# Engineering a minibinder against an SLH domain-containing protein

The target is an SLH domain-containing protein.

Target sequence: MANKYGEAALMAVRMELYGKAYTPLERWQQSVAKLYPTTPAGQKKGPPRNAFLGLCEAGLVKGIPAGQYSPSNVHKGYAVAAVALLKAGTHRTIPQLWAEVTSDSEEEIPYGAQMDVVLALWKNGLIV

Starting minibinder: GLSYDDAYRLGIALRRRARELAPRFPLRLPGSDEDFHDVVDVLIEAAASLDDFERRFVAWLRA

Computed backbone of the complex, before any changes:
Amino acid sequence: MANKYGEAALMAVRMELYGKAYTPLERWQQSVAKLYPTTPAGQKKGPPRNAFLGLCEAGLVKGIPAGQYSPSNVHKGYAVAAVALLKAGTHRTIPQLWAEVTSDSEEEIPYGAQMDVVLALWKNGLIV
Amino acid sequence: GLSYDDAYRLGIALRRRARELAPRFPLRLPGSDEDFHDVVDVLIEAAASLDDFERRFVAWLRA
């Protein structure tokens, strides 16, 4: 079943602010509330949220300055590494990107839609 | 406090160990990567420490 976390990222970046200063986390939360309105687990899912926030923190998202947007010590490197692979032109699909960015791990890392977030932003010209 | 990365790594290790033990013991396993994340994210939010997270996830696996 397809997840909606790529859509959540697009909505969060494109959100109309009407003069309000929403943080990237607030934008993400509003987006997943709309996309998973009856599913608290979907709204709270950490890996895609942290992928989005990590890209924002690195300054890689158009219109969102670099900074510190997550209160957790979550490892956000998979999303940032995937951007580098996309810019190099060496990997294009979720399985290719995920396999490469997790290749150093001893453990099988559960996929949590991190590349869905990265690719949605990349394909829509929102990665800088 | 509780490091999200440390809890996730421990959760991954506990899932691997539970898979190794499941042929011999009645353990509940997350049925997919999605189920794993749903359980672990809830437990990280509830837990006061890494030890508390471990106890909660072991209890979930044994339920």

Every structure and every change in binding described here is a computed prediction, and none has been measured.

## Where the two helices meet the target

The first variant carries H37E, with the starting design as the baseline. His37, on binder helix 2, rests against target Pro47, Pro110 and Gly112 and hydrogen-bonds to the backbone of Pro110 and Tyr111. Given H37E, the model would expect diminished binding. The variant cannot be placed reliably, so its contacts are unknown. Glutamate probably cannot reproduce the ring's packing, and it cannot donate a side-chain hydrogen bond.

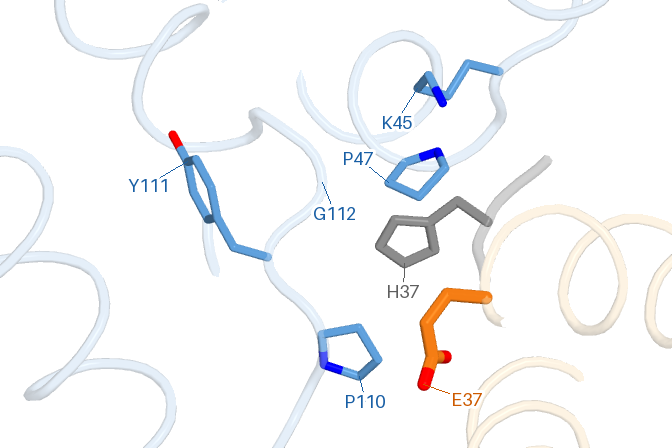
H37E overlaid on the baseline pose, with the old side chain in gray, the new one in orange, and target Lys45, Pro47, Pro110, Tyr111 and Gly112 in blue. These views use one predicted model apiece and draw its polar contacts as dashes; a bond that most other predictions lack is treated as absent in the text.

On helix 1, D5V replaces an aspartate that lies against target Val74. Applied to this binder, the mutation yields a looser predicted binder, with no dependable bound arrangement. Pairing one valine with another may look attractive, but the result suggests that this site values the aspartate's polar group more than added hydrophobic surface.

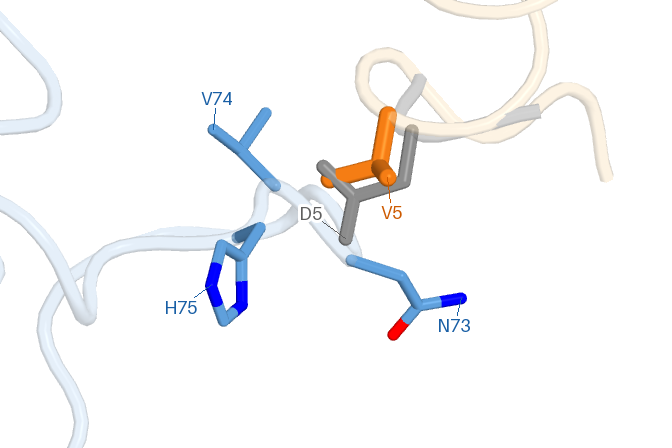
D5V overlaid on the baseline pose, beside target Asn73, Val74 and His75.

Binder Asp38, on helix 2, touches target Ala41 and forms a salt bridge with Lys45. Consider D38I, which is predicted to worsen binding greatly. How this variant would dock is uncertain. Isoleucine gives up the charge pair, and its branched shape may offer no useful packing in return.

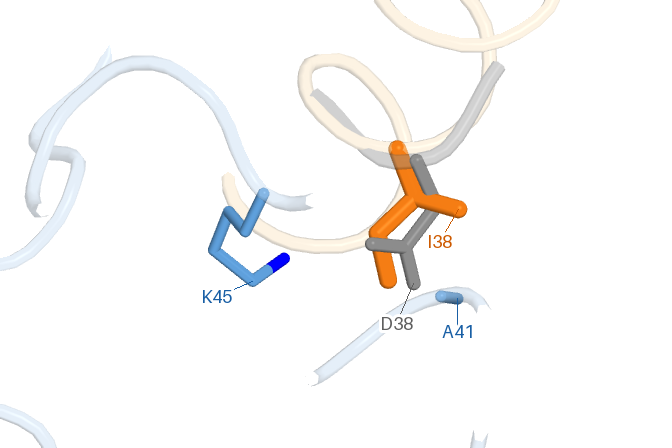
D38I overlaid on the baseline pose, beside target Ala41 and Lys45.

F36L shrinks a helix 2 side chain that sits against target Pro110. The mutation leaves the design a much weaker binder in the prediction, and no trustworthy complex emerges. Aromatic rings stack well on proline, so leucine probably lacks the necessary flat face even though it is also hydrophobic.

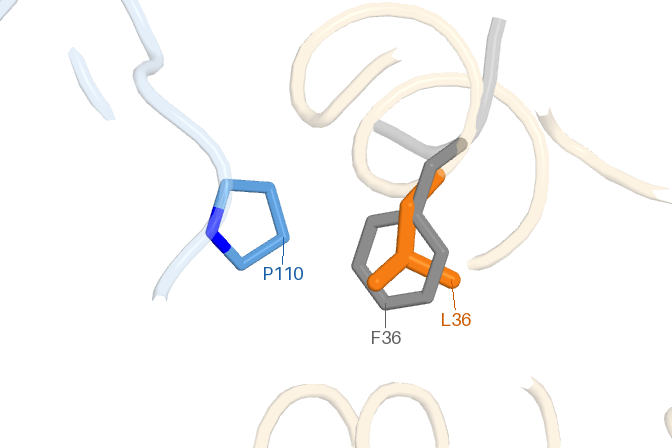
F36L overlaid on the baseline pose, beside target Pro110.

Y4V replaces a helix 1 tyrosine that only grazes target Gly46, Pro47, Arg49, Asn50 and Ser72. Given this mutation, the model would expect reduced binding. The variant's position on the target is unresolved, and the tyrosine's faint contacts explain little. Its long side chain may help seat this end of the helix across a gap that valine cannot span.

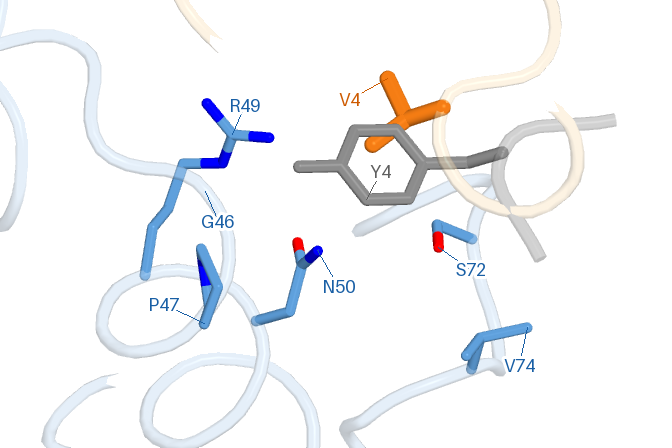
Y4V with target Gly46, Pro47, Arg49, Asn50, Ser72 and Val74.

## The margins of helix 2 and the following loop

V42E puts a negative charge on helix 2, where Val42 makes no lasting contact with the target. Applied to the baseline, it yields a much tighter predicted binder and is carried forward.

Glu42 has no steady partner in this model either. Elsewhere, binder Tyr4 settles against target Ser72 and binder Asp5 gains a hydrogen bond to the target's Val74 backbone, while binder His37 loses its bond to the target's Tyr111 backbone. Glutamate may favor the helix more than valine does, or add attraction toward target Lys44 and Lys45, although the contacts establish neither explanation.

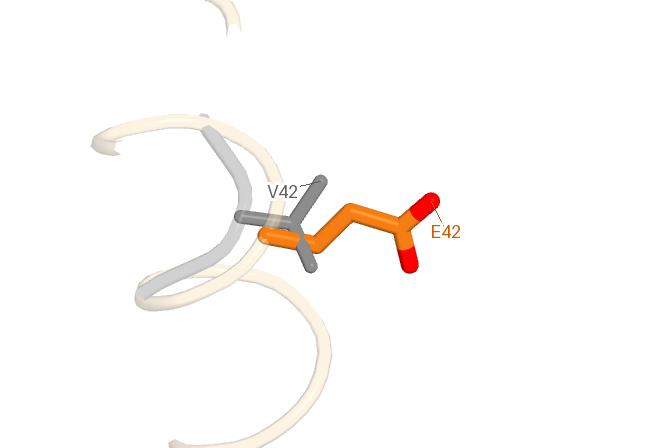
V42E, with no target residue near enough to be drawn.

Binder Ala48 lies in a loop and has no persistent target contact. Consider A48S, which greatly worsens predicted binding relative to the V42E baseline. Binder Tyr8 gains contact with target Pro47, and binder His37 with target Lys45 and the Tyr111 backbone. However, binder Arg15 loses its hydrogen bond to the target's Glu108 backbone, and binder Arg16 stops packing against target Glu107. The effect appears indirect, perhaps a shift in how the helices sit.

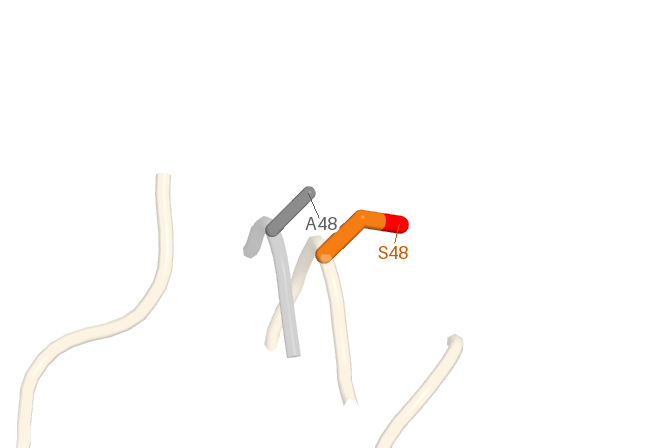
A48S, with no target residue within drawing distance.

E34W places a bulky ring on helix 2, where Glu34 just brushes target Lys45. It leaves the design a far weaker binder by prediction, with no well-defined docking. Either the loss of negative charge near the lysine or crowding by tryptophan could be responsible.

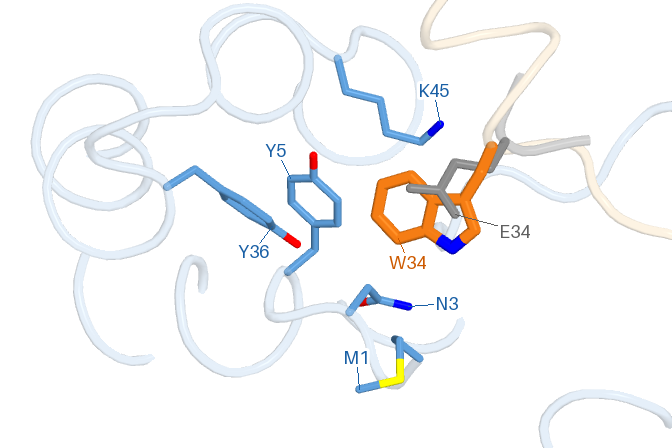
E34W with target Met1, Asn3, Tyr5, Tyr36 and Lys45.

## Side chains facing target Val74, Pro110 and Gly46

D5E lengthens an acidic side chain by one methylene group. In the current baseline, binder Asp5 nestles against target Ser72, Asn73 and Val74, hydrogen-bonding to Ser72 and to the backbone of Asn73 and Val74. Given D5E, the model would expect sharply diminished binding.

Glu5 retains only the packing against Val74. Binder His37 regains its bond to the target's Tyr111 backbone, while binder Arg15 loses its bond to that of Glu108. Target Asn73 and Val74 begin a helix, where exposed backbone NH groups welcome a carboxylate. Aspartate seems to have just the reach to cap them, so charge alone is not enough.

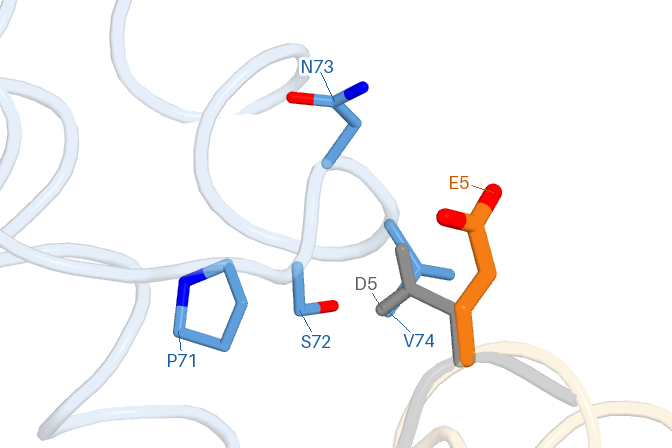
D5E with target Pro71, Ser72, Asn73 and Val74.

I12S substitutes a small polar residue for the helix 1 isoleucine that leans on target Glu107 and Pro110. Applied to the baseline, it yields a much looser binder in the calculation. No reliable structure of the complex is obtained. Serine probably strips away part of the hydrophobic cover that binder Ile12 and Phe36 give the target's proline.

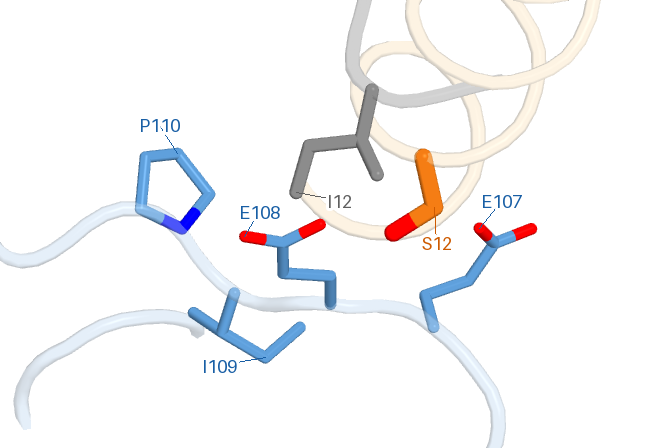
I12S overlaid on the baseline pose, beside target Glu107, Glu108, Ile109 and Pro110.

Binder Asp41, on helix 2, contacts target Lys45 and hydrogen-bonds to the backbone of Gly46. Consider D41Y, which is expected to worsen binding severely. The tyrosine lies against target Gly46 and Pro47 without making that hydrogen bond, and binder Asp5 loses its bond to the target's Val74 backbone. The new packing apparently cannot replace a well-placed carboxylate.

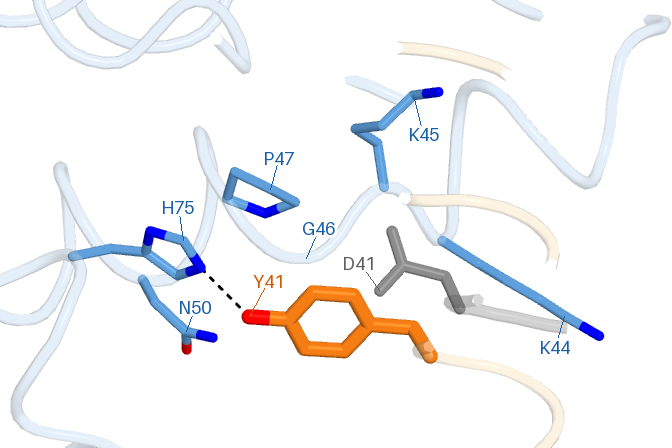
D41Y with target Lys44, Lys45, Gly46, Pro47, Asn50 and His75.

D5T offers a short, neutral, polar side chain in place of the aspartate bonded to target Ser72, Asn73 and Val74. It leaves the design a much weaker predicted binder, whose placement is uncertain. A hydroxyl group probably cannot sustain the carboxylate's hydrogen-bond network, a reading that also fits the result with similarly shaped valine.

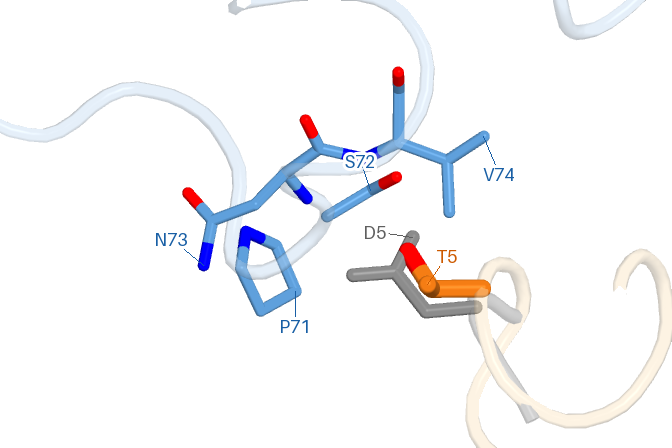
D5T overlaid on the baseline pose, beside target Pro71, Ser72, Asn73 and Val74.

D5F exchanges the same aspartate, with its bonds to the target's Ser72 to Val74 segment, for an aromatic ring. Given D5F, the model would expect greatly reduced binding. It finds no convincing way to dock the variant. Phenylalanine has neither the compact size nor the hydrogen-bond acceptors that this site appears to require.

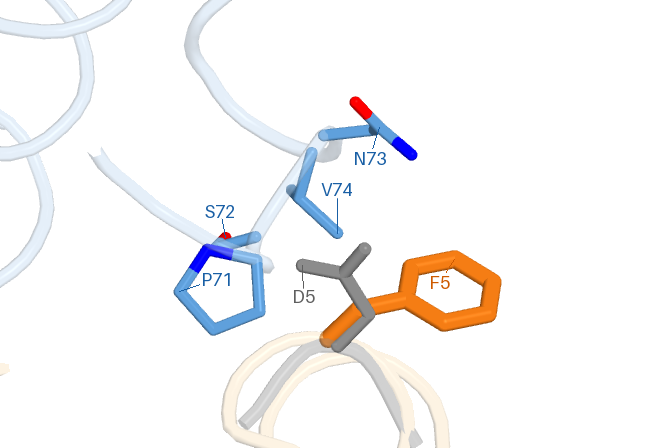
D5F overlaid on the baseline pose, beside target Pro71, Ser72, Asn73 and Val74.

## The acidic face of helix 2 and the preceding loop

D38R reverses the charge of the binder residue that touches target Ala41 and pairs with Lys45. Applied to the baseline, it yields a looser modelled binder.

Arg38 finds no stable partner, and the contacts of helix 1 rearrange. Binder Tyr4 leaves target Ser72 for Lys44 and Lys45. Binder Asp5 forms a salt bridge with target Arg49, giving up its packing against Ser72 and its bond to the Asn73 backbone. Repulsion between the new arginine and target Lys45 may push the binder into a less favorable orientation.

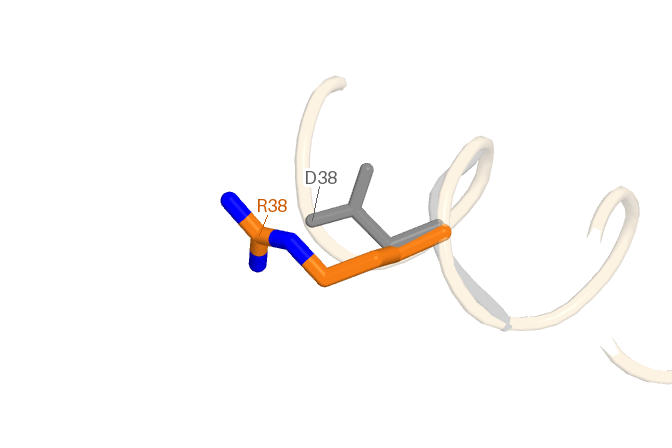
D38R, with the previous binder overlaid on the new pose and no target residue near enough to be drawn.

The carboxylate of binder Asp41 sits by target Lys45 and bonds to the Gly46 backbone. Consider its amide counterpart, D41N, which is computed to worsen binding greatly.

Asn41 only skims target Ala41, Lys44, Lys45 and Gly46. Binder Tyr8 gains a hydrogen bond to target His75, and binder His37 gains contacts with target Lys45 and the Tyr111 backbone. Against this, the binder loses Tyr4 packing at target Ser72, the Arg15 bond to the target's Glu108 backbone, and the Asp38 salt bridge to target Lys45. Since asparagine nearly preserves the shape, this result and D41Y together suggest that the negative charge matters.

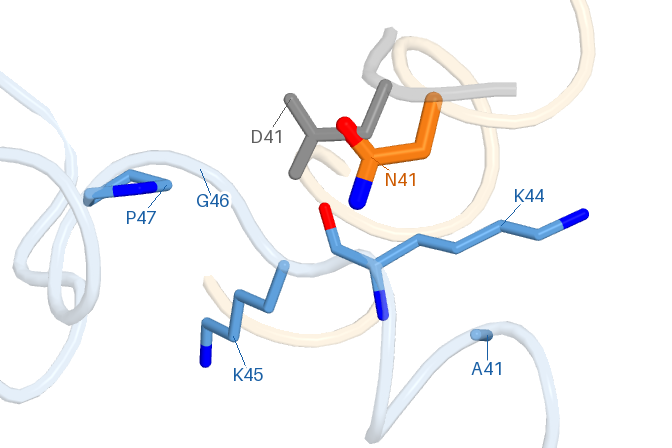
D41N with target Ala41, Lys44, Lys45, Gly46 and Pro47.

G31R adds a long, positive side chain to the loop before helix 2, where Gly31 has no regular contact with the target. It leaves the design a much stronger predicted binder, and V42E+G31R becomes the baseline.

Arg31 makes no sustained target contact itself, but binder Tyr4 gains a hydrogen bond to target His75. That distant change does not readily explain so large an effect. Replacing glycine may stiffen the loop, or the charge may act at long range.

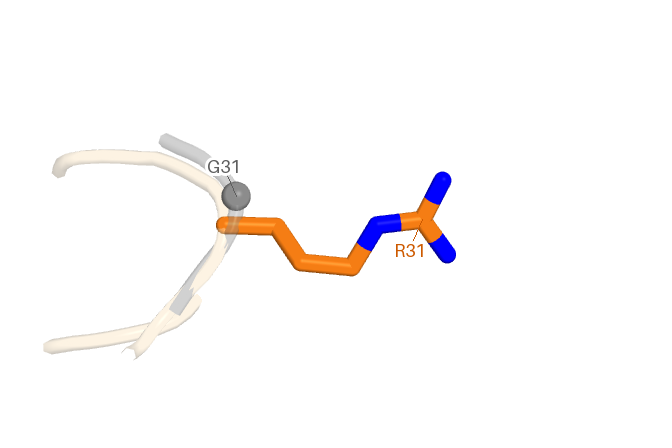
G31R, with no target residue close enough to be shown.

D38F puts an aromatic ring in place of the aspartate that contacts target Ala41 and forms a salt bridge with Lys45. Given D38F, the model would expect essentially unaltered binding, and the baseline keeps Asp38.

Phe38 lies against both Ala41 and Lys45, while binder Tyr4 gains contact with target Pro71 and binder His37 with target Lys45. Packing along the lysine's hydrocarbon stem may repay the lost salt bridge. The contrast with isoleucine could reflect shape, though the two mutations are made on different baselines.

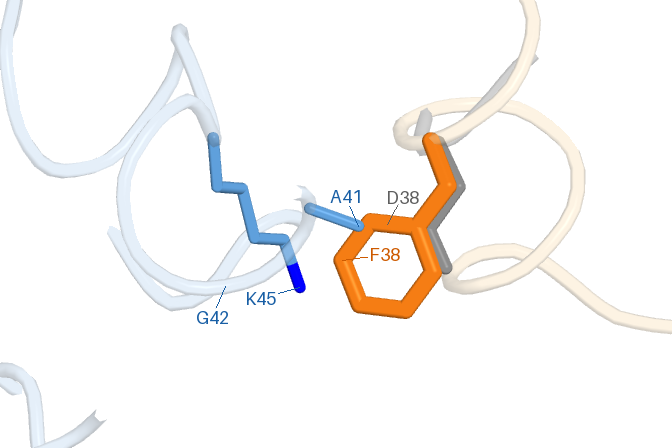
D38F with target Ala41, Gly42 and Lys45.

## The interface as a whole

The best design of the series is V42E+G31R, which is predicted to bind far better than the starting minibinder.

Final sequence: GLSYDDAYRLGIALRRRARELAPRFPLRLPRSDEDFHDVVDELIEAAASLDDFERRFVAWLRA

Its interface is modelled with confidence. In this complex binder Glu42 joins Glu45 in pairing with target Lys44, a contact that is not steady in the model of V42E alone.

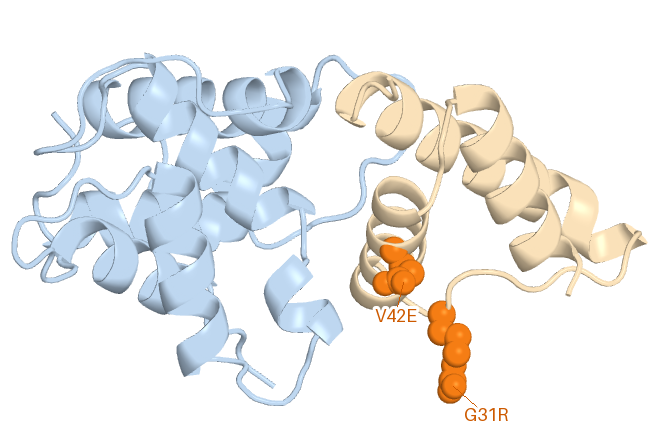
The whole final complex, with the target in pale blue, the binder in pale orange, and the side chains introduced by V42E+G31R as orange spheres.

The predictions favor a binder that surrounds target Pro110 with hydrophobic and ring-shaped side chains: isoleucine at position 12, phenylalanine at 36 and histidine at 37. They also favor aspartates at binder positions 5 and 41, which bond to the target's backbone at Asn73 and Val74 and at Gly46, respectively. Tyrosine is preferred to valine at position 4, where it reaches target Ser72 and His75.

Around these anchors, the modelled charges are complementary. Binder Arg15, Arg16 and Arg19, which are not varied here, face target Glu107 and Glu108, while the acidic side of helix 2 faces target Lys44 and Lys45. Binder position 38 accepts aspartate or phenylalanine, and glutamate at 42 and arginine at 31 are favored at the periphery.

The predictions argue against trimming the side chains around target Pro110, changing the length or charge of the anchoring aspartates, and placing glutamate at binder position 37 or isoleucine or arginine at 38. They also disfavor tryptophan at 34 and serine at 48, so even positions with little or no target contact need to be chosen with care.